Biochemist: The target is QslA, the LasR-specific antiactivator from Pseudomonas.

Target sequence: MTNSNNLIVLPSNTHPVEIPAADGQPGLTLTWPIPTQPAADQGILLAESWLAGEADGYLWTRLVHGRIEHMDNWRRMAFEIGFLTRLQQRLGRMPE

Starting minibinder: DAPLRIKEHILEQIIKRLQRLLARQPDPNSPKAKQLRQELAGAKAHLKAVRETIKEMEKAAQQ

Predicted complex (target, then binder):
Amino acid sequence: MTNSNNLIVLPSNTHPVEIPAADGQPGLTLTWPIPTQPAADQGILLAESWLAGEADGYLWTRLVHGRIEHMDNWRRMAFEIGFLTRLQQRLGRMPE
Amino acid sequence: DAPLRIKEHILEQIIKRLQRLLARQPDPNSPKAKQLRQELAGAKAHLKAVRETIKEMEKAAQQ
Repeated sequence: MTNSNNLIVLPSNTHPVEIPAADGQPGLTLTWPIPTQPAADQGILLAESWLAGEADGYLWTRLVHGRIEHMDNWRRMAFEIGFLTRLQQRLGRMPE
Repeated sequence: DAPLRIKEHILEQIIKRLQRLLARQPDPNSPKAKQLRQELAGAKAHLKAVRETIKEMEKAAQQ
């Protein structure tokens, strides 16, 4: 990796990540500087496991533990967005 | 920048949903109500951290 990241940087966000729609709630598509789909998918899976009652403990503690398994800030962000978007989708289905 | 703004928005919506779930708990002292309060505190702390990061990035961009 070079420290001259700014020499040729346009467009810098060329790698899509997709978080599918669920429960009639819209999905999310973002573009990232590096491939991050597997990290986003892991975040989605974590949210689903918590909602299914398969996860013990507190939701935010599990987010922190899952996040530290990713080596860089871009994958960590994608993981968090996958988790949060899926949680929002499933919570948005619930009656108010 | 854009990913952080998306995170901020989603966290705001999740906090609203958690607050509604907590308000609907029939027993405010149940284990579920206690868990929801803990999760709400975690979400709020996460949102605060995201907002602080956005402020730091905005300050750096002005320099």

All structures and changes in binding here are computationally predicted, not measured.

What does the binder mutant Leu11Gly/Ile14Ser/Gln38Leu do?

Structural biologist: On the binder's first helix, Leu11 rests on target Leu84, and Ile14 on target Leu84, Leu87 and Gln88. Gln38, on the second helix, meets target Tyr58. The mutant ranks far worse than the start and has no reliable bound structure. Stripping two neighboring hydrophobic side chains probably leaves the target's leucines uncovered.

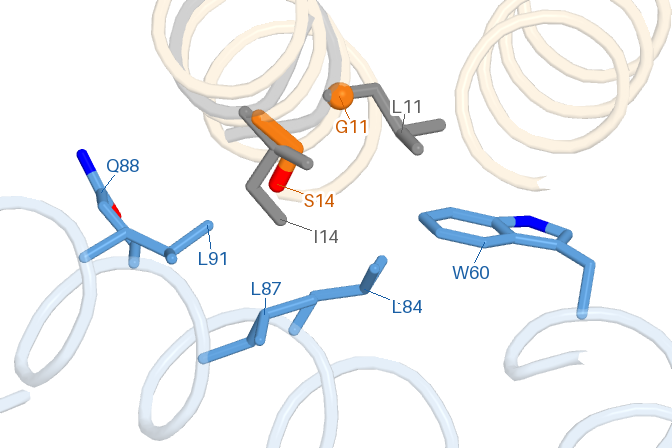
Ile14Ser and Leu11Gly, overlaid on the earlier pose near target Trp60, Leu84 and Leu87, with old side chains gray, new ones orange and target residues blue. Only one of the repeated predictions is pictured each time, with dashes for its possible hydrogen bonds; only those that persist from model to model count as bonds in the text.

Biochemist: How about Ile14Tyr/Gln38Met/His46Tyr?

Structural biologist: Besides Ile14 and Gln38, this replaces second-helix His46, which hydrogen-bonds to target Trp60. The calculation strongly disfavors it and cannot place the binder with confidence. Tyrosine may be too bulky for the space beside target Leu84 and Leu87, though its effect isn't isolated.

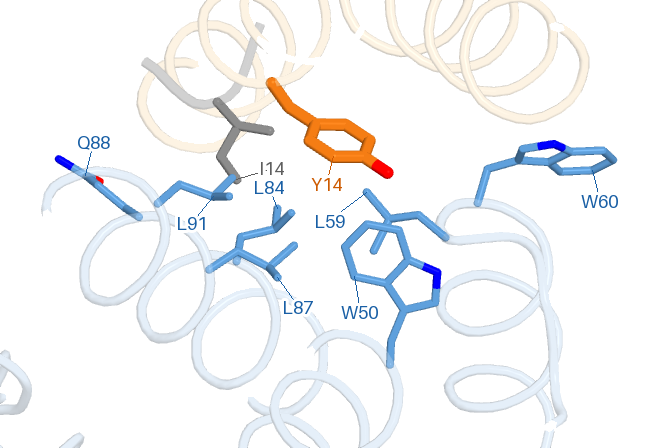
Ile14Tyr among target Trp60, Leu84, Leu87 and Gln88.

Biochemist: And Ile14His/Arg24Tyr?

Structural biologist: Ile14 changes along with Arg24, which lies late in the first helix and hydrogen-bonds to the backbone of target Pro95 and Glu96. Predicted binding is much worse, so the start remains the parent sequence. There is no trustworthy pose to inspect, but polar histidine is plausibly a poor partner for leucines.

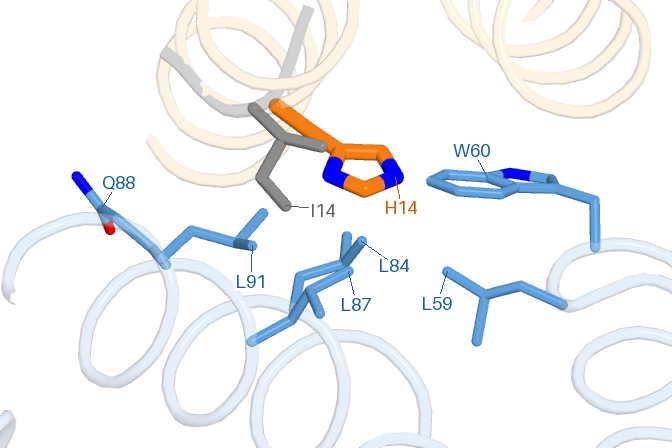
Ile14His, superimposed on the earlier pose beside target Leu84, Leu87 and Gln88.

Biochemist: What happens with Leu11Phe/Arg17Gly?

Structural biologist: Leu11 touches only target Leu84, while first-helix Arg17 lies against target Leu91 and Gly92 and forms a salt bridge with Glu96. This mutant scores far above the start and becomes the parent sequence. Phe11 spans target Trp60 and Leu84, and binder Ile14 now reaches Trp60 too. Gly17 only grazes target Leu91, and binder Arg20 also loses its salt bridge to Glu96, gaining a hydrogen bond to the Leu91 backbone. The aromatic packing seems to outweigh the lost charge pairs, but neither mutation appears alone.

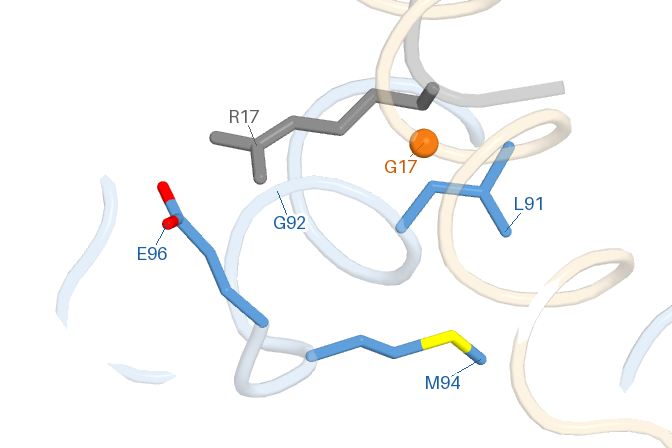
Arg17Gly beside target Leu91, Gly92 and Glu96.

Biochemist: Where does Pro3Leu/Arg24Lys/His46Tyr land?

Structural biologist: Pro3, at the beginning of the first helix, contacts target Met77, Arg24 now just brushes target Pro95, and His46 leans on target Trp60. The mutant is about level with the parent sequence, which stays. Leu3 adds target Trp32 and Ile81, but binder Ile6 loses target Leu30, perhaps canceling the gain. Tyr46 keeps a ring against Trp60, and Lys24 hardly reaches the target.

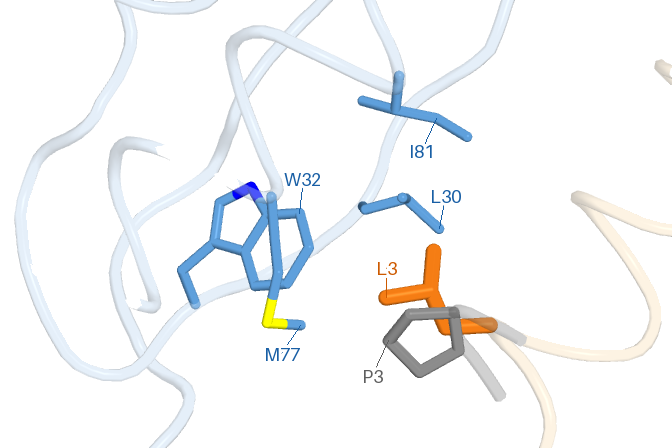
Pro3Leu with target Leu30, Trp32, Met77 and Ile81.

Biochemist: What about Phe11Ile/Leu21Phe/Ala43Ile?

Structural biologist: Phe11 bridges target Trp60 and Leu84, first-helix Leu21 meets target Met94, and second-helix Ala43 sits against Trp60. The mutant ranks far below the parent sequence, with no dependable pose. Isoleucine may lack the ring's reach at 11, or crowd the tryptophan at 43.

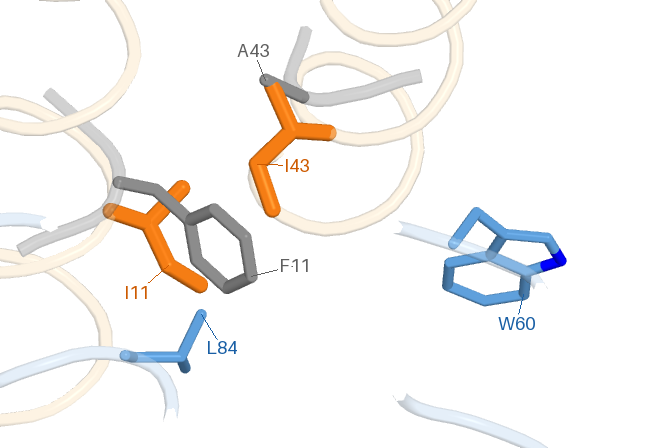
Phe11Ile and Ala43Ile next to target Trp60 and Leu84.

Biochemist: And Ile10Gly/Ile14Ser/Leu21Phe?

Structural biologist: First-helix Ile10 covers target Leu84 and Gln88, Ile14 touches those plus Trp60 and Leu87, and Leu21 contacts target Met94. This one is predicted to bind worse. Gly10 scarcely meets the target, Ser14 keeps only Trp60, and Phe21 stays on Met94. Lost hydrophobic packing is the likely cost. A pose survives here, unlike in the earlier Ser14 mutant, possibly because Phe11 holds it.

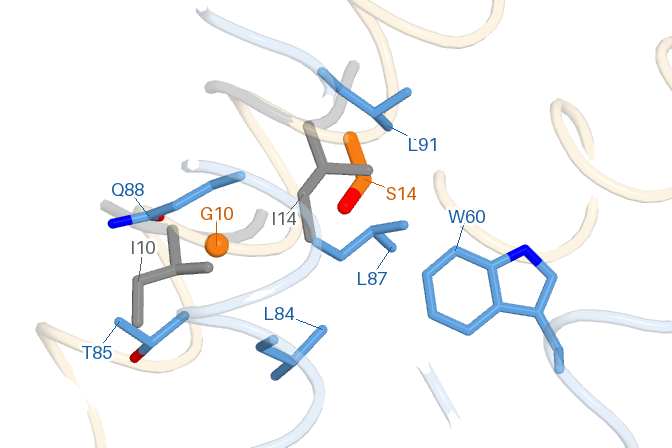
Ile14Ser and Ile10Gly facing target Trp60, Leu84, Leu87 and Gln88.

Biochemist: How does Ile10Leu/Arg24Met/Glu39Leu fare?

Structural biologist: Ile10 sits on target Leu84 and Gln88, and Arg24 skims target Pro95. Second-helix Glu39 lies against target Tyr58 and Leu59, hydrogen-bonding to the Leu59 backbone and, through its own backbone, to Trp60. The calculation favors this mutant, making it the parent sequence. Leu10 contacts target Ile81, Leu84 and Thr85, Leu39 trades the Leu59 hydrogen bond for contact with target Trp50, and Met24 has no lasting partner. Binder Leu4, Ile6 and Lys7 also pick up target Met77 or Ile81, so a better-seated first helix may be responsible.

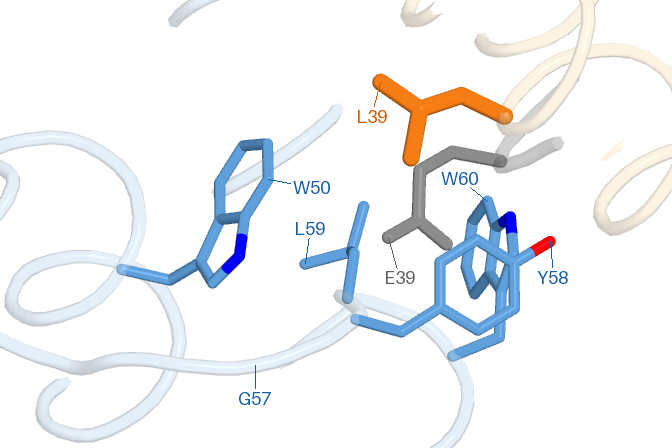
Glu39Leu near target Trp50, Tyr58, Leu59 and Trp60.

Biochemist: What does Pro3Trp/Leu10Val/Ile14Leu do?

Structural biologist: Pro3 rests on target Trp32 and Met77, Leu10 has the contacts just described, and Ile14 nestles among target Trp60, Leu84, Leu87, Gln88 and Leu91. The mutant scores far below the parent sequence, and its placement is uncertain. Tryptophan could be too large at 3, or the altered branching at 10 and 14 could spoil the fit.

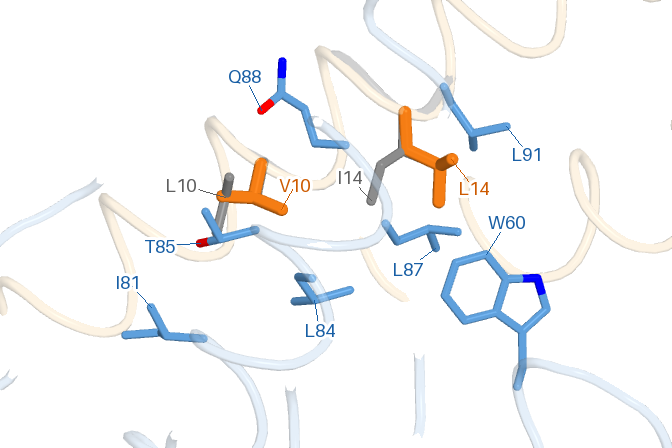
Leu10Val and Ile14Leu, overlaid on the earlier pose near target Trp60, Ile81, Leu84 and Leu87.

Biochemist: And Leu4Tyr/Leu10Ala/Leu39Glu?

Structural biologist: First-helix Leu4 touches target Met77; Leu10 touches target Ile81, Leu84 and Thr85; and Leu39 touches target Trp50, Tyr58 and Leu59. This mutant ranks better and is carried forward as the parent sequence. Tyr4 stays on Met77, Ala10 fits against Leu84 and Gln88, and the restored Glu39 regains its hydrogen bond to the Leu59 backbone. That bond may help, since a carboxylate suits an exposed backbone amide. Position 10 apparently needs little bulk, and the earlier gain may have owed little to Leu39.

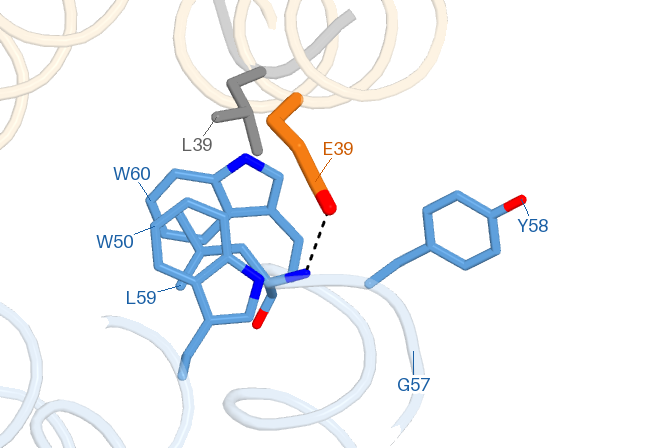
Leu39Glu beside target Trp50, Tyr58, Leu59 and Trp60.

Biochemist: What comes of Phe11Asn/Leu21Tyr?

Structural biologist: Phe11 lies across target Trp60 and Leu84, and Leu21 on target Met94. The pair is heavily disfavored by the calculation. Asn11 hardly reaches either partner, and binder Ile14 loses Trp60, although Tyr21 adds target Leu91. A short, polar amide probably cannot hold that hydrophobic cluster together.

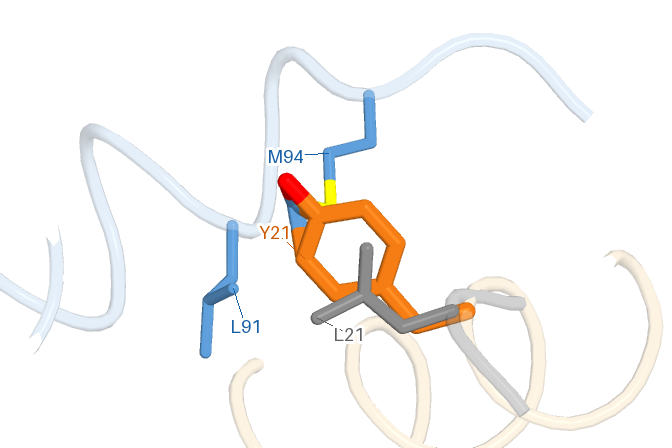
Leu21Tyr with target Leu91 and Met94.

Biochemist: How about Pro3Tyr/Lys7His/Arg20Trp?

Structural biologist: All are in the first helix. Pro3 meets target Trp32 and Met77, and Arg20 target Pro95. Lys7 runs along target Met77, Ile81 and Leu84 and forms a salt bridge with Glu80. The mutant is predicted to bind much worse, and no convincing complex emerges. Histidine, shorter and mostly uncharged, would probably lose that bridge, though either of the other new rings could also interfere.

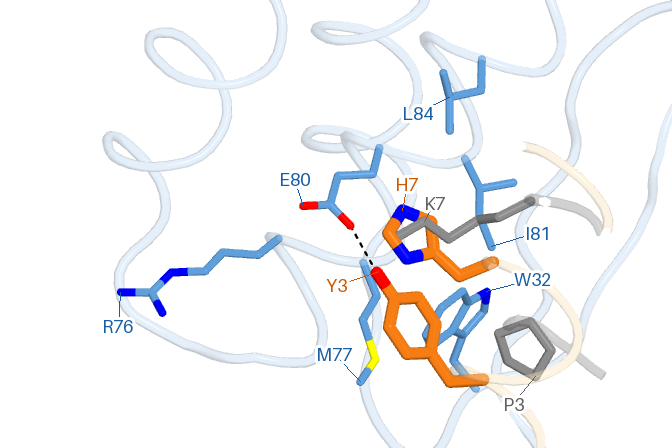
Pro3Tyr and Lys7His near target Trp32, Met77, Glu80 and Ile81.

Biochemist: And Lys7Ser/His9Leu/Glu39Met?

Structural biologist: Lys7 pairs with target Glu80, nearby His9 grazes target Gln88, and Glu39 bonds to the backbone of target Leu59. This ranks far worse, without a reliable pose. Serine and methionine cannot reproduce those two polar links, so each binder helix may lose an anchor.

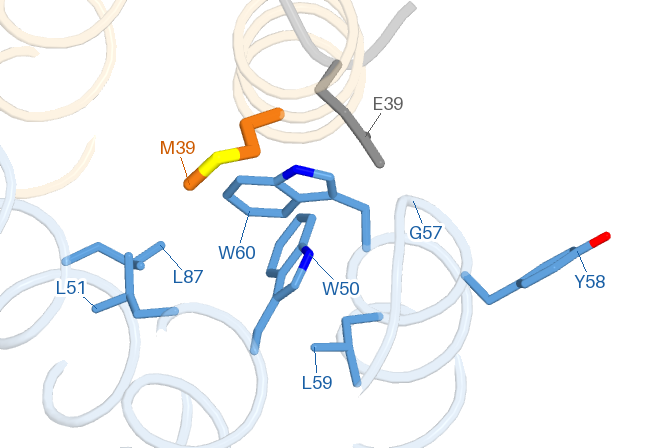
Glu39Met among target Trp50, Tyr58, Leu59 and Trp60.

Biochemist: Where does His9Thr/Ala10Asn/Gln13Asp fall?

Structural biologist: These first-helix residues all border target Gln88, His9 only faintly, and Ala10 also touches target Leu84. The ranking is essentially unchanged, and the parent sequence is kept. Asn10 hydrogen-bonds to target Thr85 and Asp13 to Gln88, while Thr9 makes no consistent contact. The new bonds may only repay the cost of taking polar groups out of water.

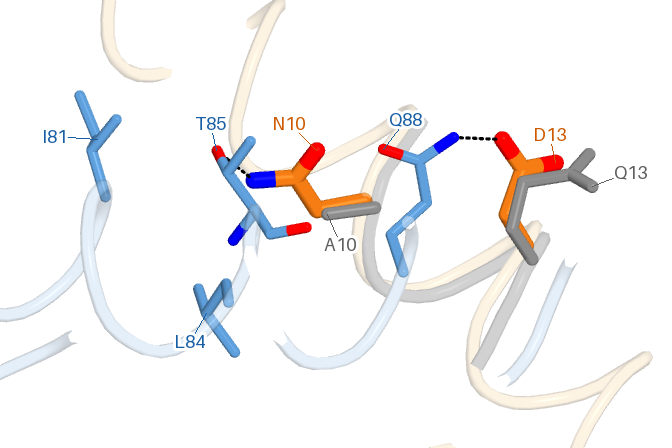
Ala10Asn and Gln13Asp opposite target Leu84, Thr85 and Gln88.

Biochemist: What about Ile14Leu/Gln35Tyr/Gln38Met?

Structural biologist: Ile14 contacts target Trp60, Leu84 and Leu87. Second-helix Gln35 reaches a target loop, bonding to the Gly57 backbone and touching Tyr58, which Gln38 only brushes. The mutant scores far lower. Tyr35 spreads over target Trp50, Gly57, Tyr58 and Leu59 with new hydrogen bonds to the backbone of the last two, but Met38 has no stable partner, and both Leu14 and binder Lys7 lose target Leu84. Extra contact at the loop seemingly cannot offset poorer central packing.

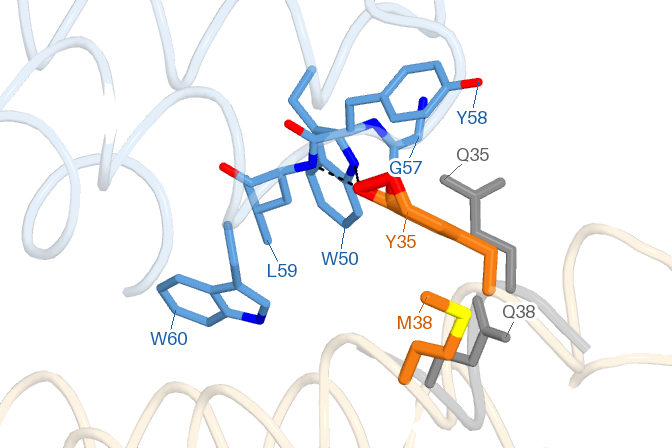
Gln35Tyr and Gln38Met by target Trp50, Gly57, Tyr58 and Leu59.

Biochemist: What happens with Phe11Tyr/Glu39Lys/His46Gln?

Structural biologist: All three original residues touch target Trp60, with Phe11 also on target Leu84 and Glu39 bonded to the backbone of target Leu59. The calculation strongly disfavors the mutant. The binder shifts: Tyr11 keeps only Leu84, Lys39 moves to target Trp50 and Leu51, and Gln46 meets target Trp60 and Leu63. Binder Ile14 loses Trp60, and binder Lys7 ends up near the like charge of target Arg67. Either the added hydroxyl or the charge reversal could drive this.

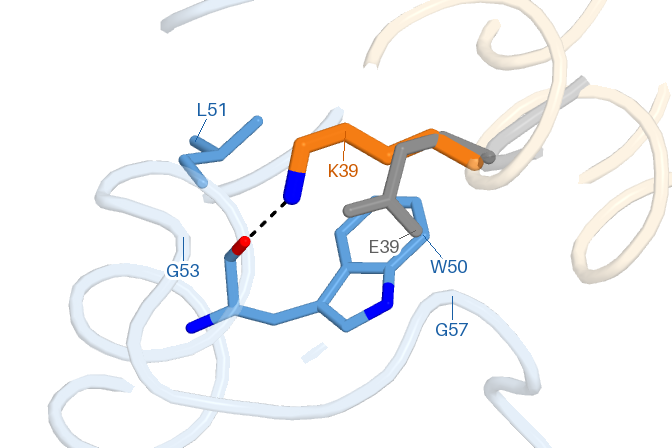
Glu39Lys near target Trp50 and Leu51, with the old binder superimposed on the new pose.

Biochemist: And Ile14Leu/Arg20Glu/Gly42Tyr?

Structural biologist: Ile14 sits among target Trp60, Leu84 and Leu87, Arg20 meets target Pro95, and second-helix Gly42 lightly touches Trp60. Predicted binding is far worse, with no well-defined pose. Tyrosine may collide with the tryptophan. Every Leu14 mutant also ranks far worse, suggesting that isoleucine's shape matters, although other mutations always accompany it.

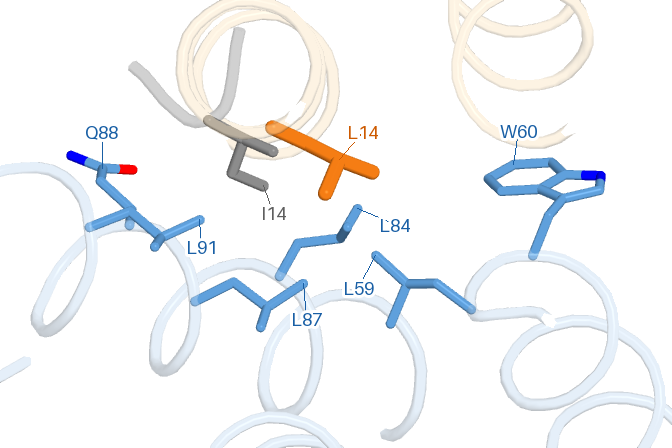
Ile14Leu with target Trp60, Leu84, Leu87 and Leu91.

Biochemist: Which sequence ranks best overall?

Structural biologist: The one carrying Leu4Tyr/Ile10Ala/Leu11Phe/Arg17Gly/Arg24Met relative to the start. It is predicted to bind far better than the start, with a confidently modelled interface.

Final sequence: DAPYRIKEHAFEQIIKGLQRLLAMQPDPNSPKAKQLRQELAGAKAHLKAVRETIKEMEKAAQQ

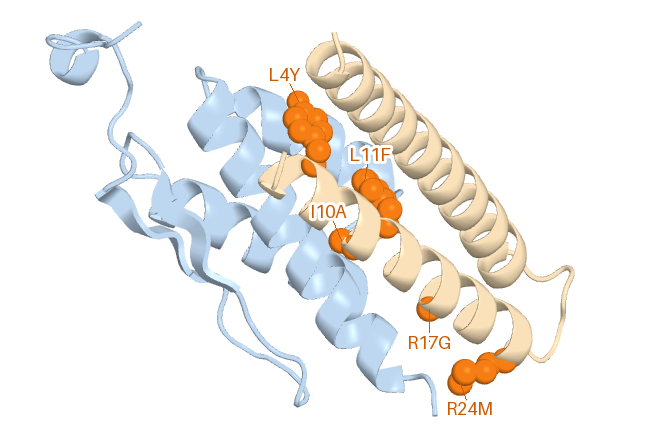
The whole final complex, with the target pale blue, the binder pale orange and side chains that differ from the start as orange spheres.

Biochemist: So what does QslA want from a binder?

Structural biologist: The predictions favor a closely fitted hydrophobic center, with binder Phe11 and Ile14 against target Trp60, Leu84 and Leu87. Flanking it, they favor lysine at binder position 7 for target Glu80 and glutamate at 39 for the target's Leu59 backbone, though leucine is accommodated at 39. Alanine suffices at 10, histidine or tyrosine suits 46, and salt bridges to target Glu96 appear dispensable.

Because the mutations come in groups, advice on single positions is inference. Still, the predictions argue against polar or smaller residues at 11, replacing Ile14 even with leucine, removing Lys7, putting a positive charge at 39, or adding bulk at 42 and 43, where small residues leave room for target Trp60.